# Mutating an antibody Fv against an LLM class flavin-dependent oxidoreductase

The starting design is an antibody Fv modelled against a bacterial LLM class flavin-dependent oxidoreductase, possibly just one domain of it. All structures here are predicted, and every effect comes from a computed assessment of the interface, not a measurement.

Target: MARSIFVADDERTANAYARDPRGPYGHYYASLMRKLIGNGRADLFKTGSDMRDGDVTHPFVMDSLVLSGTPPRVAEQILELRERVGPFGTLVYAGHDWADIALSRRSMELMAREVLPAVNEAIGE

Starting design: VH: QVQLVQSGAEVKKPGASVKVSCKAFGYDEDYYIIHWVRQAPGQGLEWVGWIELFFGLTNYAQKFQGRVTMTRDTSISTAYMELSRLRSDDTAVYYCAREVHPPRYLDIWGQGTMVTVSS VL: DIQMTQSPSSVSASVGDRVTIACRASESVSSFVNWYQQRPGKAPQLLIYAANKLASGVPSRFSGSGSGTDFTLTINSLQPEDFATYYCQQSLFQNLTFGGGTKLEIK

Predicted structure:
Amino acid sequence: MARSIFVADDERTANAYARDPRGPYGHYYASLMRKLIGNGRADLFKTGSDMRDGDVTHPFVMDSLVLSGTPPRVAEQILELRERVGPFGTLVYAGHDWADIALSRRSMELMAREVLPAVNEAIGE
Amino acid sequence: QVQLVQSGAEVKKPGASVKVSCKAFGYDEDYYIIHWVRQAPGQGLEWVGWIELFFGLTNYAQKFQGRVTMTRDTSISTAYMELSRLRSDDTAVYYCAREVHPPRYLDIWGQGTMVTVSS
Amino acid sequence: DIQMTQSPSSVSASVGDRVTIACRASESVSSFVNWYQQRPGKAPQLLIYAANKLASGVPSRFSGSGSGTDFTLTINSLQPEDFATYYCQQSLFQNLTFGGGTKLEIK
Repeated sequence: MARSIFVADDERTANAYARDPRGPYGHYYASLMRKLIGNGRADLFKTGSDMRDGDVTHPFVMDSLVLSGTPPRVAEQILELRERVGPFGTLVYAGHDWADIALSRRSMELMAREVLPAVNEAIGE
Repeated sequence: QVQLVQSGAEVKKPGASVKVSCKAFGYDEDYYIIHWVRQAPGQGLEWVGWIELFFGLTNYAQKFQGRVTMTRDTSISTAYMELSRLRSDDTAVYYCAREVHPPRYLDIWGQGTMVTVSS
Repeated sequence: DIQMTQSPSSVSASVGDRVTIACRASESVSSFVNWYQQRPGKAPQLLIYAANKLASGVPSRFSGSGSGTDFTLTINSLQPEDFATYYCQQSLFQNLTFGGGTKLEIK
């Protein structure tokens, strides 16, 4: 199971980096959607059997596939995902680097030092 | 090499609307965002908004919300900015500029379109 | 919106001088600050991106520094073609903002 994840010290930085359509995650999913929807594969982004191709929007895809926020918020998102889809053996951290690597490096540090320990504690590991 | 060519100068009366075009040549096929930035005579740069060309996503500066509409026609690689209910302080050169990703900066600018609003 | 405050608004200098232009963001923008040079009657041109990286073709006498809220553009050994207006710009947030500009004039 793969999700794009970005962890920051504050919510405004997390949103600016990970939720902004002009950010690295916004650009990544715009490019992916262009390729897949252009080849008739909008179905790969659908979360329900009643969704039409027109319901697969850029904000919808971002909300479905991106986890972002401060460490407690991202831990909540991971636990919520686990409850919805069941236990998973691997969560792939998909990060997207820019010229300023400091934010990307900080995100990996917070993931390892704060998010994962909190998730493991919550699930009794 | 990407080049942005804008439509010609416009003279308008207060209350009218103006639509400026920005055509891309040598367009890189991935995707890109076009920003609109204006400059009143003798003044600094003021960001108006951006449009993302594939999905038509837009974001406008609060000052222009409700008066500006950005659109595109992907078949001719052209972005548009329409500003309505013009007033004299809308007199400015309007630039379009391409955002490079990554990182976020405006590397290619159009030549500018002078919009004059006078009675 | 993030406010970008440039200082000074103008500076007079001679060829060969070193000039420093400051830009302050009203809140942290990390390293997402760009600098543009604008000559009279021309569109702006990118000079510095990501706070400290030179755009292609820009001479090494230009340098940028800073992170967070405080940023500087430095021009070492001014040349005649450097007399222009300089703008900083934050690009971290969706609403881009420019500084008020710094006009660099020959003394």

Binder residues carry H: for the heavy chain or L: for the light chain, and residues without a prefix belong to the target. Numbering is sequential along each chain and follows no antibody scheme.

The Fv sits over a target loop containing Arg22. H:Ile33, H:His35, H:Trp50 and H:Arg104 surround this arginine, and H:Glu99 forms a salt bridge with it. To one side, CDR-H1 and CDR-H2 meet the helical residues His27, Ala30, Met33, Arg34 and His58. The light chain covers Arg12, Ala16, Asp100 and Leu103.

## 1. L:S91G

The predicted affinity of L:S91G comes out behind that of the starting design. L:Ser91, in CDR-L3, only grazes Arg22, and the mutant cannot be placed reliably on the target. So slight a contact does not explain the loss, though glycine may make the loop too flexible. Serine stays.

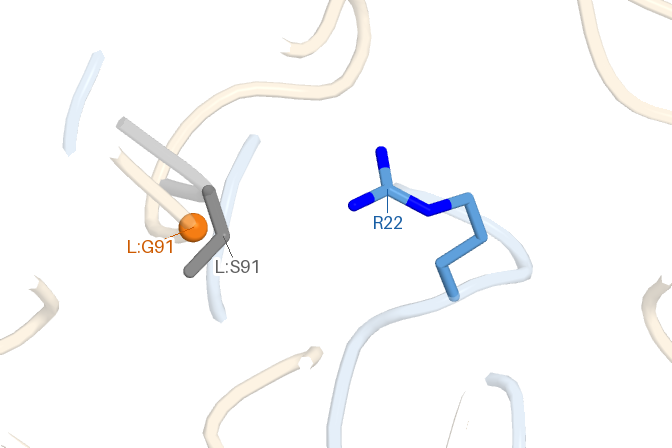
L:S91G beside target Arg22, with the old side chain in gray, the new one in orange and the target's residues in blue. Each close-up shows one of several predicted models, with close polar atoms joined by dashes; the text follows the consensus of the predictions, so the two can differ.

## 2. H:F55T

The model says H:F55T greatly weakens the interface. H:Phe55, in CDR-H2, rests against Ala30, Met33 and His58, a largely nonpolar patch suited to an aromatic ring. With threonine, no dependable binding arrangement emerges. Its short, partly polar side chain probably cannot cover the patch, and the mutation is dropped.

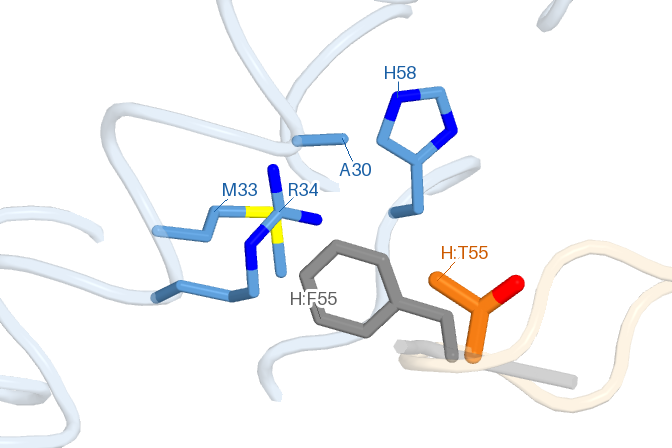
H:F55T with target Ala30, Met33, Arg34 and His58.

## 3. H:F55D

Against the target, H:F55D is predicted to perform far worse than the starting design. Again the model cannot settle on how the Fv sits. Aspartate might in principle pair with nearby Arg34, but it is costly to bury against alanine and methionine. Both replacements remove a large hydrophobic ring, the likeliest shared cause of the losses. Phenylalanine stays.

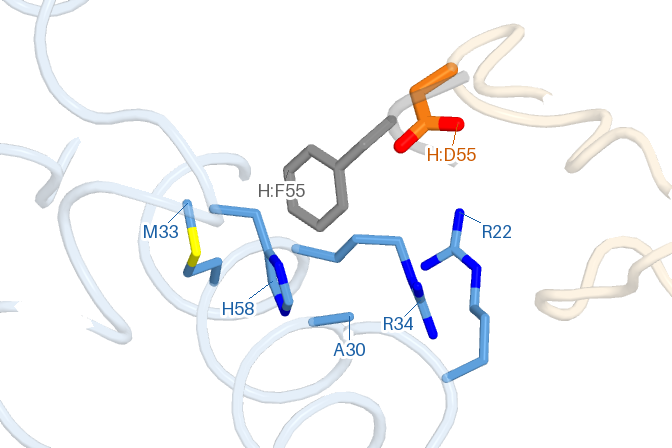
H:F55D with target Arg22, Ala30, Met33, Arg34 and His58.

## 4. H:Y31W

Introduced into the starting design, H:Y31W produces no net change in predicted binding. In CDR-H1, tyrosine lies against His27, while the larger tryptophan also reaches Ala30 and Arg34. There appears to be room for a bigger ring along this helix, but the added coverage brings no evident benefit. Tyrosine is kept.

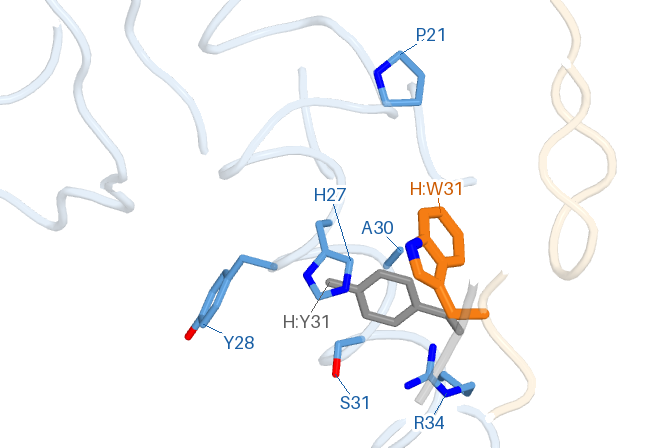
H:Y31W among target residues including Pro21, His27, Ala30 and Arg34.

## 5. H:E99A

The computed affinity of H:E99A falls far behind that of the starting design. H:Glu99, in CDR-H3, lies against Arg22 and pairs with its charge; the alanine mutant yields no trustworthy complex. An arginine enclosed by binder side chains, with the positive H:Arg104 close by, probably needs this counter-charge. Glutamate stays.

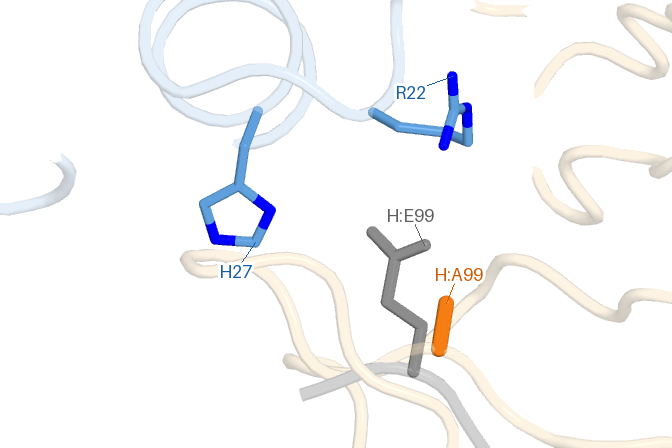
H:E99A with target Arg22 and His27.

## 6. L:F93E

The model says L:F93E leaves the interface about as strong as before. L:Phe93, in CDR-L3, leans on Arg12 and Ala16, and its backbone hydrogen-bonds to Arg22. Glutamate gives up the packing but keeps the backbone bond.

Elsewhere, L:Ser30 and L:Ser31 lose hydrogen bonds to Asp100, while H:Tyr31 gains one to the Pro21 backbone. That gain, or a loose attraction between the acid and Arg12, may offset the losses. The mutation is not carried forward.

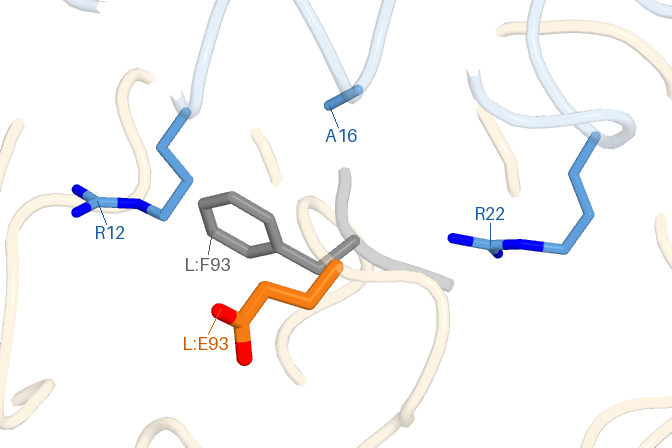
L:F93E with target Arg12, Ala16 and Arg22.

## 7. H:L57T

In the prediction, H:L57T performs on par with the starting design. The CDR-H2 leucine fits against Pro21 and His58, whereas threonine only brushes Pro21. The bond from H:Tyr31 to the Pro21 backbone appears here too. This position seems to tolerate a smaller side chain much better than H:Phe55 does. Leucine is retained.

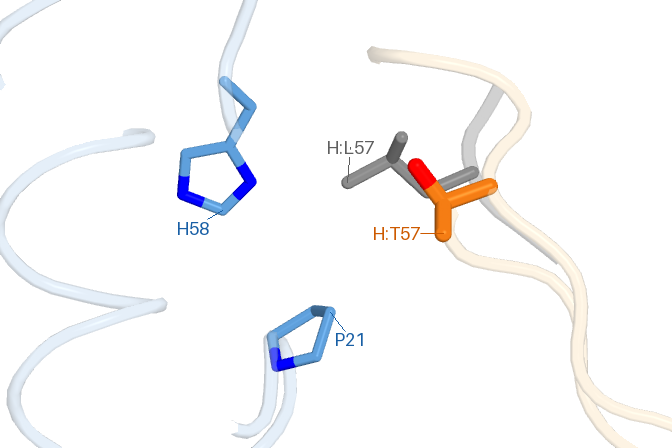
H:L57T with target Pro21 and His58.

## 8. L:L96P

Placed in the starting design, L:L96P makes no real difference to modelled binding. Leucine and proline both sit at the fringe of Arg22, and H:Tyr31 again picks up its bond to Pro21. This CDR-L3 position apparently contributes little directly and can accept proline's restricted backbone. The starting design remains the best design so far.

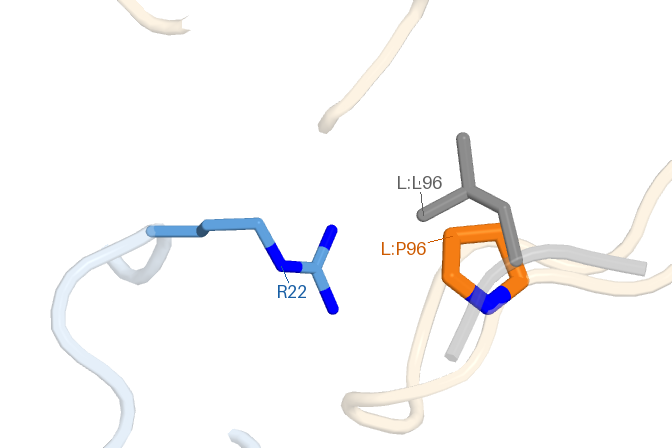
L:L96P with target Arg22.

## 9. H:H101L

The predicted affinity of H:H101L comes out even with that of the best design so far. H:His101, in CDR-H3, lies over Gly23, Pro24 and His27. Leucine keeps His27 but trades the glycine and proline for Arg22. H:Tyr31 bonds to the Pro21 backbone, and H:Leu57 reaches Pro59. Greater hydrophobicity alone does not seem to help here, and the mutation is set aside.

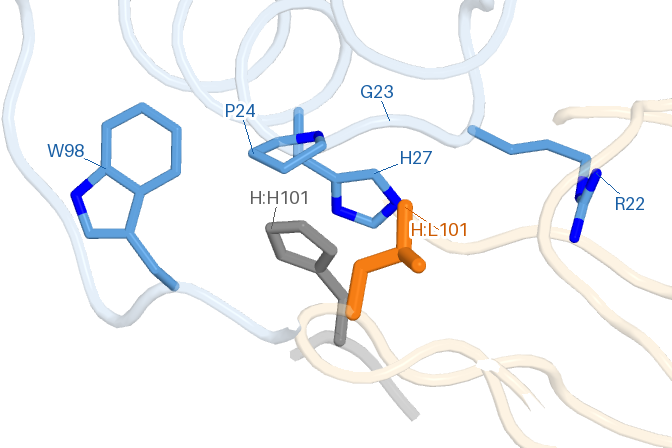
H:H101L with target Arg22, Gly23, Pro24, His27 and Trp98.

## 10. H:H101F

The model says H:H101F strengthens the interface. Phenylalanine preserves histidine's contacts with Gly23, Pro24 and His27 and extends to Trp98. H:Tyr31 gains its bond to Pro21 and H:Leu57 its contact with Pro59, but both also appear with H:H101L, so they are unlikely to explain the gain alone.

A flat, nonpolar ring probably suits this glycine and proline surface better than polar histidine or branched leucine. H:H101F is carried forward.

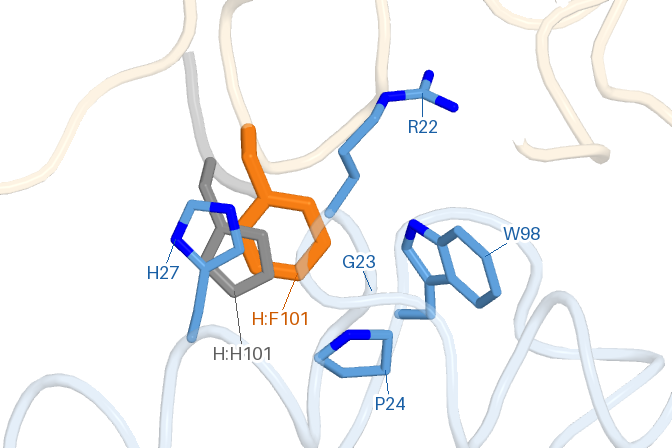
H:H101F with target Arg22, Gly23, Pro24, His27 and Trp98.

## 11. L:F93D

Against the target, L:F93D is expected to match the best design so far. Aspartate exchanges the ring's packing against Arg12 and Ala16 for a salt bridge with Arg12, and the backbone bond to Arg22 persists. L:Leu92 now touches Arg12, while L:Ser30 and L:Ser31 lose hydrogen bonds to Asp100. The gains and losses appear to cancel, and phenylalanine stays.

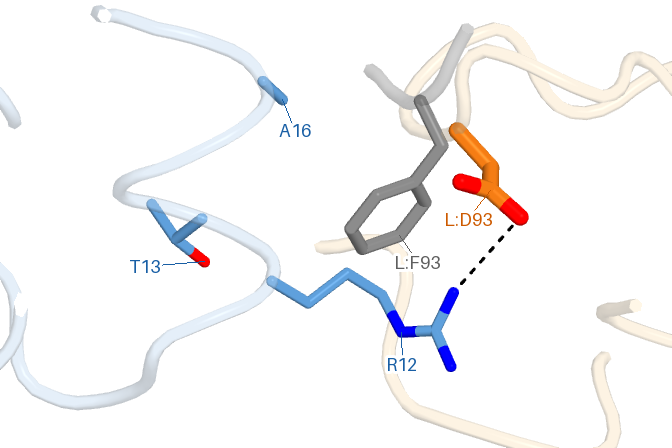
L:F93D with target Arg12, Thr13 and Ala16.

## 12. H:L57Y

Introduced into the best design so far, H:L57Y produces a large loss in predicted binding. Leucine here touches Pro21, His58 and Pro59. Tyrosine keeps the latter pair and adds a hydrogen bond to the His58 backbone, but it leaves Pro21, and H:Tyr31 loses a contact with Arg34.

Threonine is tolerated with little Pro21 contact, so that loss alone is a poor explanation. More plausibly, the bulky ring shifts how the heavy chain sits. Leucine stays.

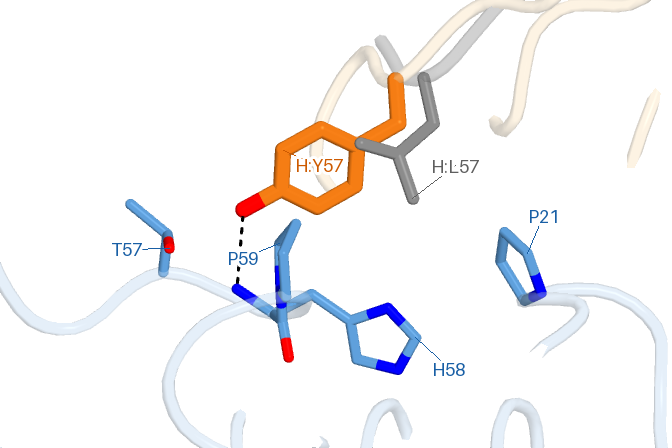
H:L57Y with target Pro21, Thr57, His58 and Pro59.

## 13. H:R104K

The computed affinity of H:R104K comes out ahead of that of the best design so far. In that design, the CDR-H3 arginine forms a salt bridge with Asp20 and lies against Trp98 and the like-charged Arg22. Lysine keeps the salt bridge and remains against Arg22, but no longer reaches Trp98. H:Phe101 gains a contact with Ala99.

Lysine's smaller charged group may fit this crowded spot more easily, although the contacts do not settle the reason. H:R104K is carried forward with H:H101F.

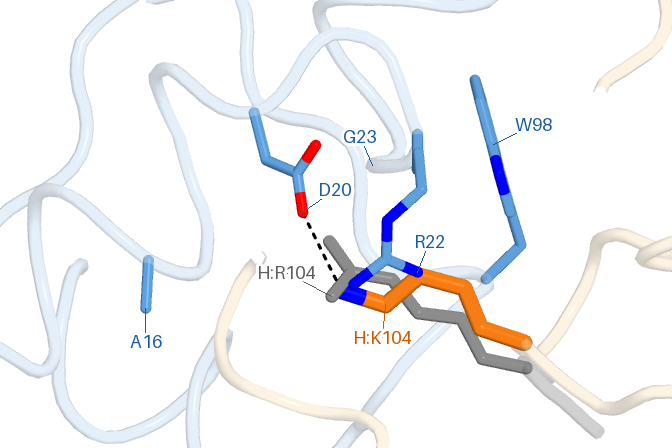
H:R104K with target Ala16, Asp20, Arg22, Gly23 and Trp98.

## 14. L:F93M

The model says L:F93M sharply weakens the interface. Methionine holds the backbone bond to Arg22 but loses the packing against Arg12 and Ala16. In CDR-L1, L:Ser30 loses its hydrogen bond to Asp100, and L:Phe32 comes away from Tyr17 and Asp100.

The acidic replacements also give up the ring, yet come out even. Perhaps their charge compensates near Arg12 as methionine cannot, though they are tested in earlier designs, which limits the comparison. Phenylalanine is kept.

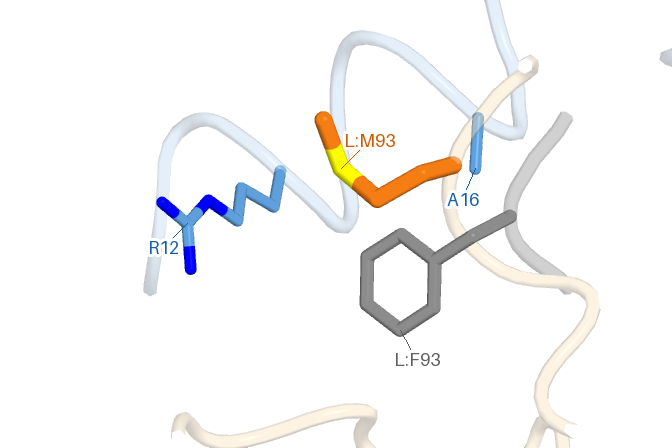
L:F93M with target Arg12 and Ala16.

## 15. L:L92F

Against the target, L:L92F is predicted to outperform the best design so far. The CDR-L3 leucine touches only Ala16, whereas phenylalanine spans Thr13, Ala16 and Leu103. H:Asp30 loses a salt bridge with Arg34, but the broader nonpolar contact across these helical residues seems to outweigh it. L:L92F is carried forward.

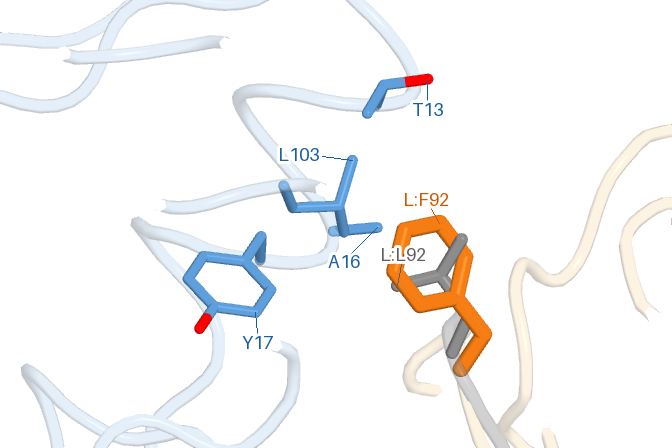
L:L92F with target Thr13, Ala16, Tyr17 and Leu103.

## 16. L:N95R

Added to the best design so far, L:N95R produces no net change in computed binding. Neither asparagine nor arginine makes lasting contact with the target from this CDR-L3 position, so the new charge presumably has no partner there. Asparagine stays.

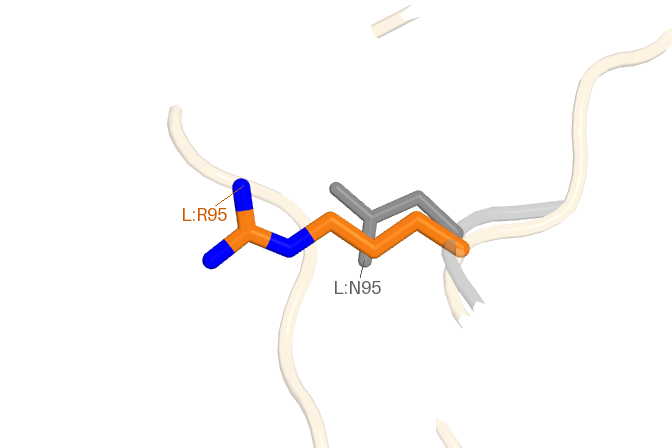
L:N95R, with no target residue near enough to be drawn.

## The final design

The best design overall is H:H101F + H:R104K + L:L92F. It is predicted to bind far better than the starting design, and its interface is modelled with confidence.

Final sequence: VH: QVQLVQSGAEVKKPGASVKVSCKAFGYDEDYYIIHWVRQAPGQGLEWVGWIELFFGLTNYAQKFQGRVTMTRDTSISTAYMELSRLRSDDTAVYYCAREVFPPKYLDIWGQGTMVTVSS VL: DIQMTQSPSSVSASVGDRVTIACRASESVSSFVNWYQQRPGKAPQLLIYAANKLASGVPSRFSGSGSGTDFTLTINSLQPEDFATYYCQQSFFQNLTFGGGTKLEIK

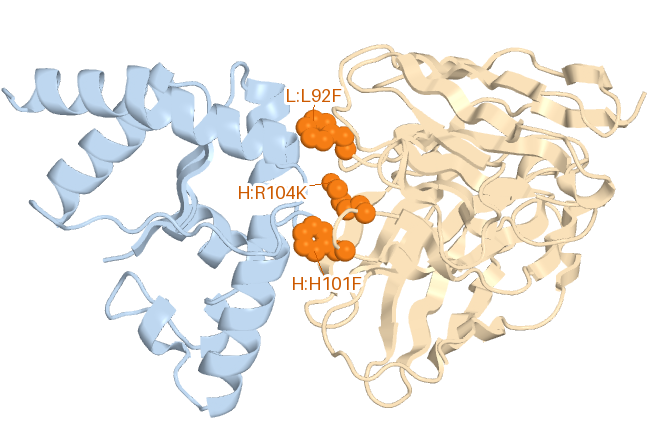
The whole final complex, with the target in pale blue, the binder in pale orange and the side chains that differ from the start as orange spheres.

## What this target wants from a binder

The predictions favor a binder that encloses Arg22 and answers its charge with H:Glu99, while H:Phe55 covers Ala30, Met33 and His58 with a large hydrophobic ring. They also favor nonpolar aromatic rings at H:101, over Gly23, Pro24 and His27, and at L:92, across Thr13, Ala16 and Leu103. At H:104, lysine is preferred to arginine as the partner for Asp20. At L:93, beside Arg12, phenylalanine and acidic residues fare about equally.

The predictions argue against small polar or acidic residues at H:55, removing the acid at H:99, methionine at L:93 and glycine at L:91. H:57 accepts leucine or threonine, but bulky tyrosine carries a large predicted cost despite its extra hydrogen bond.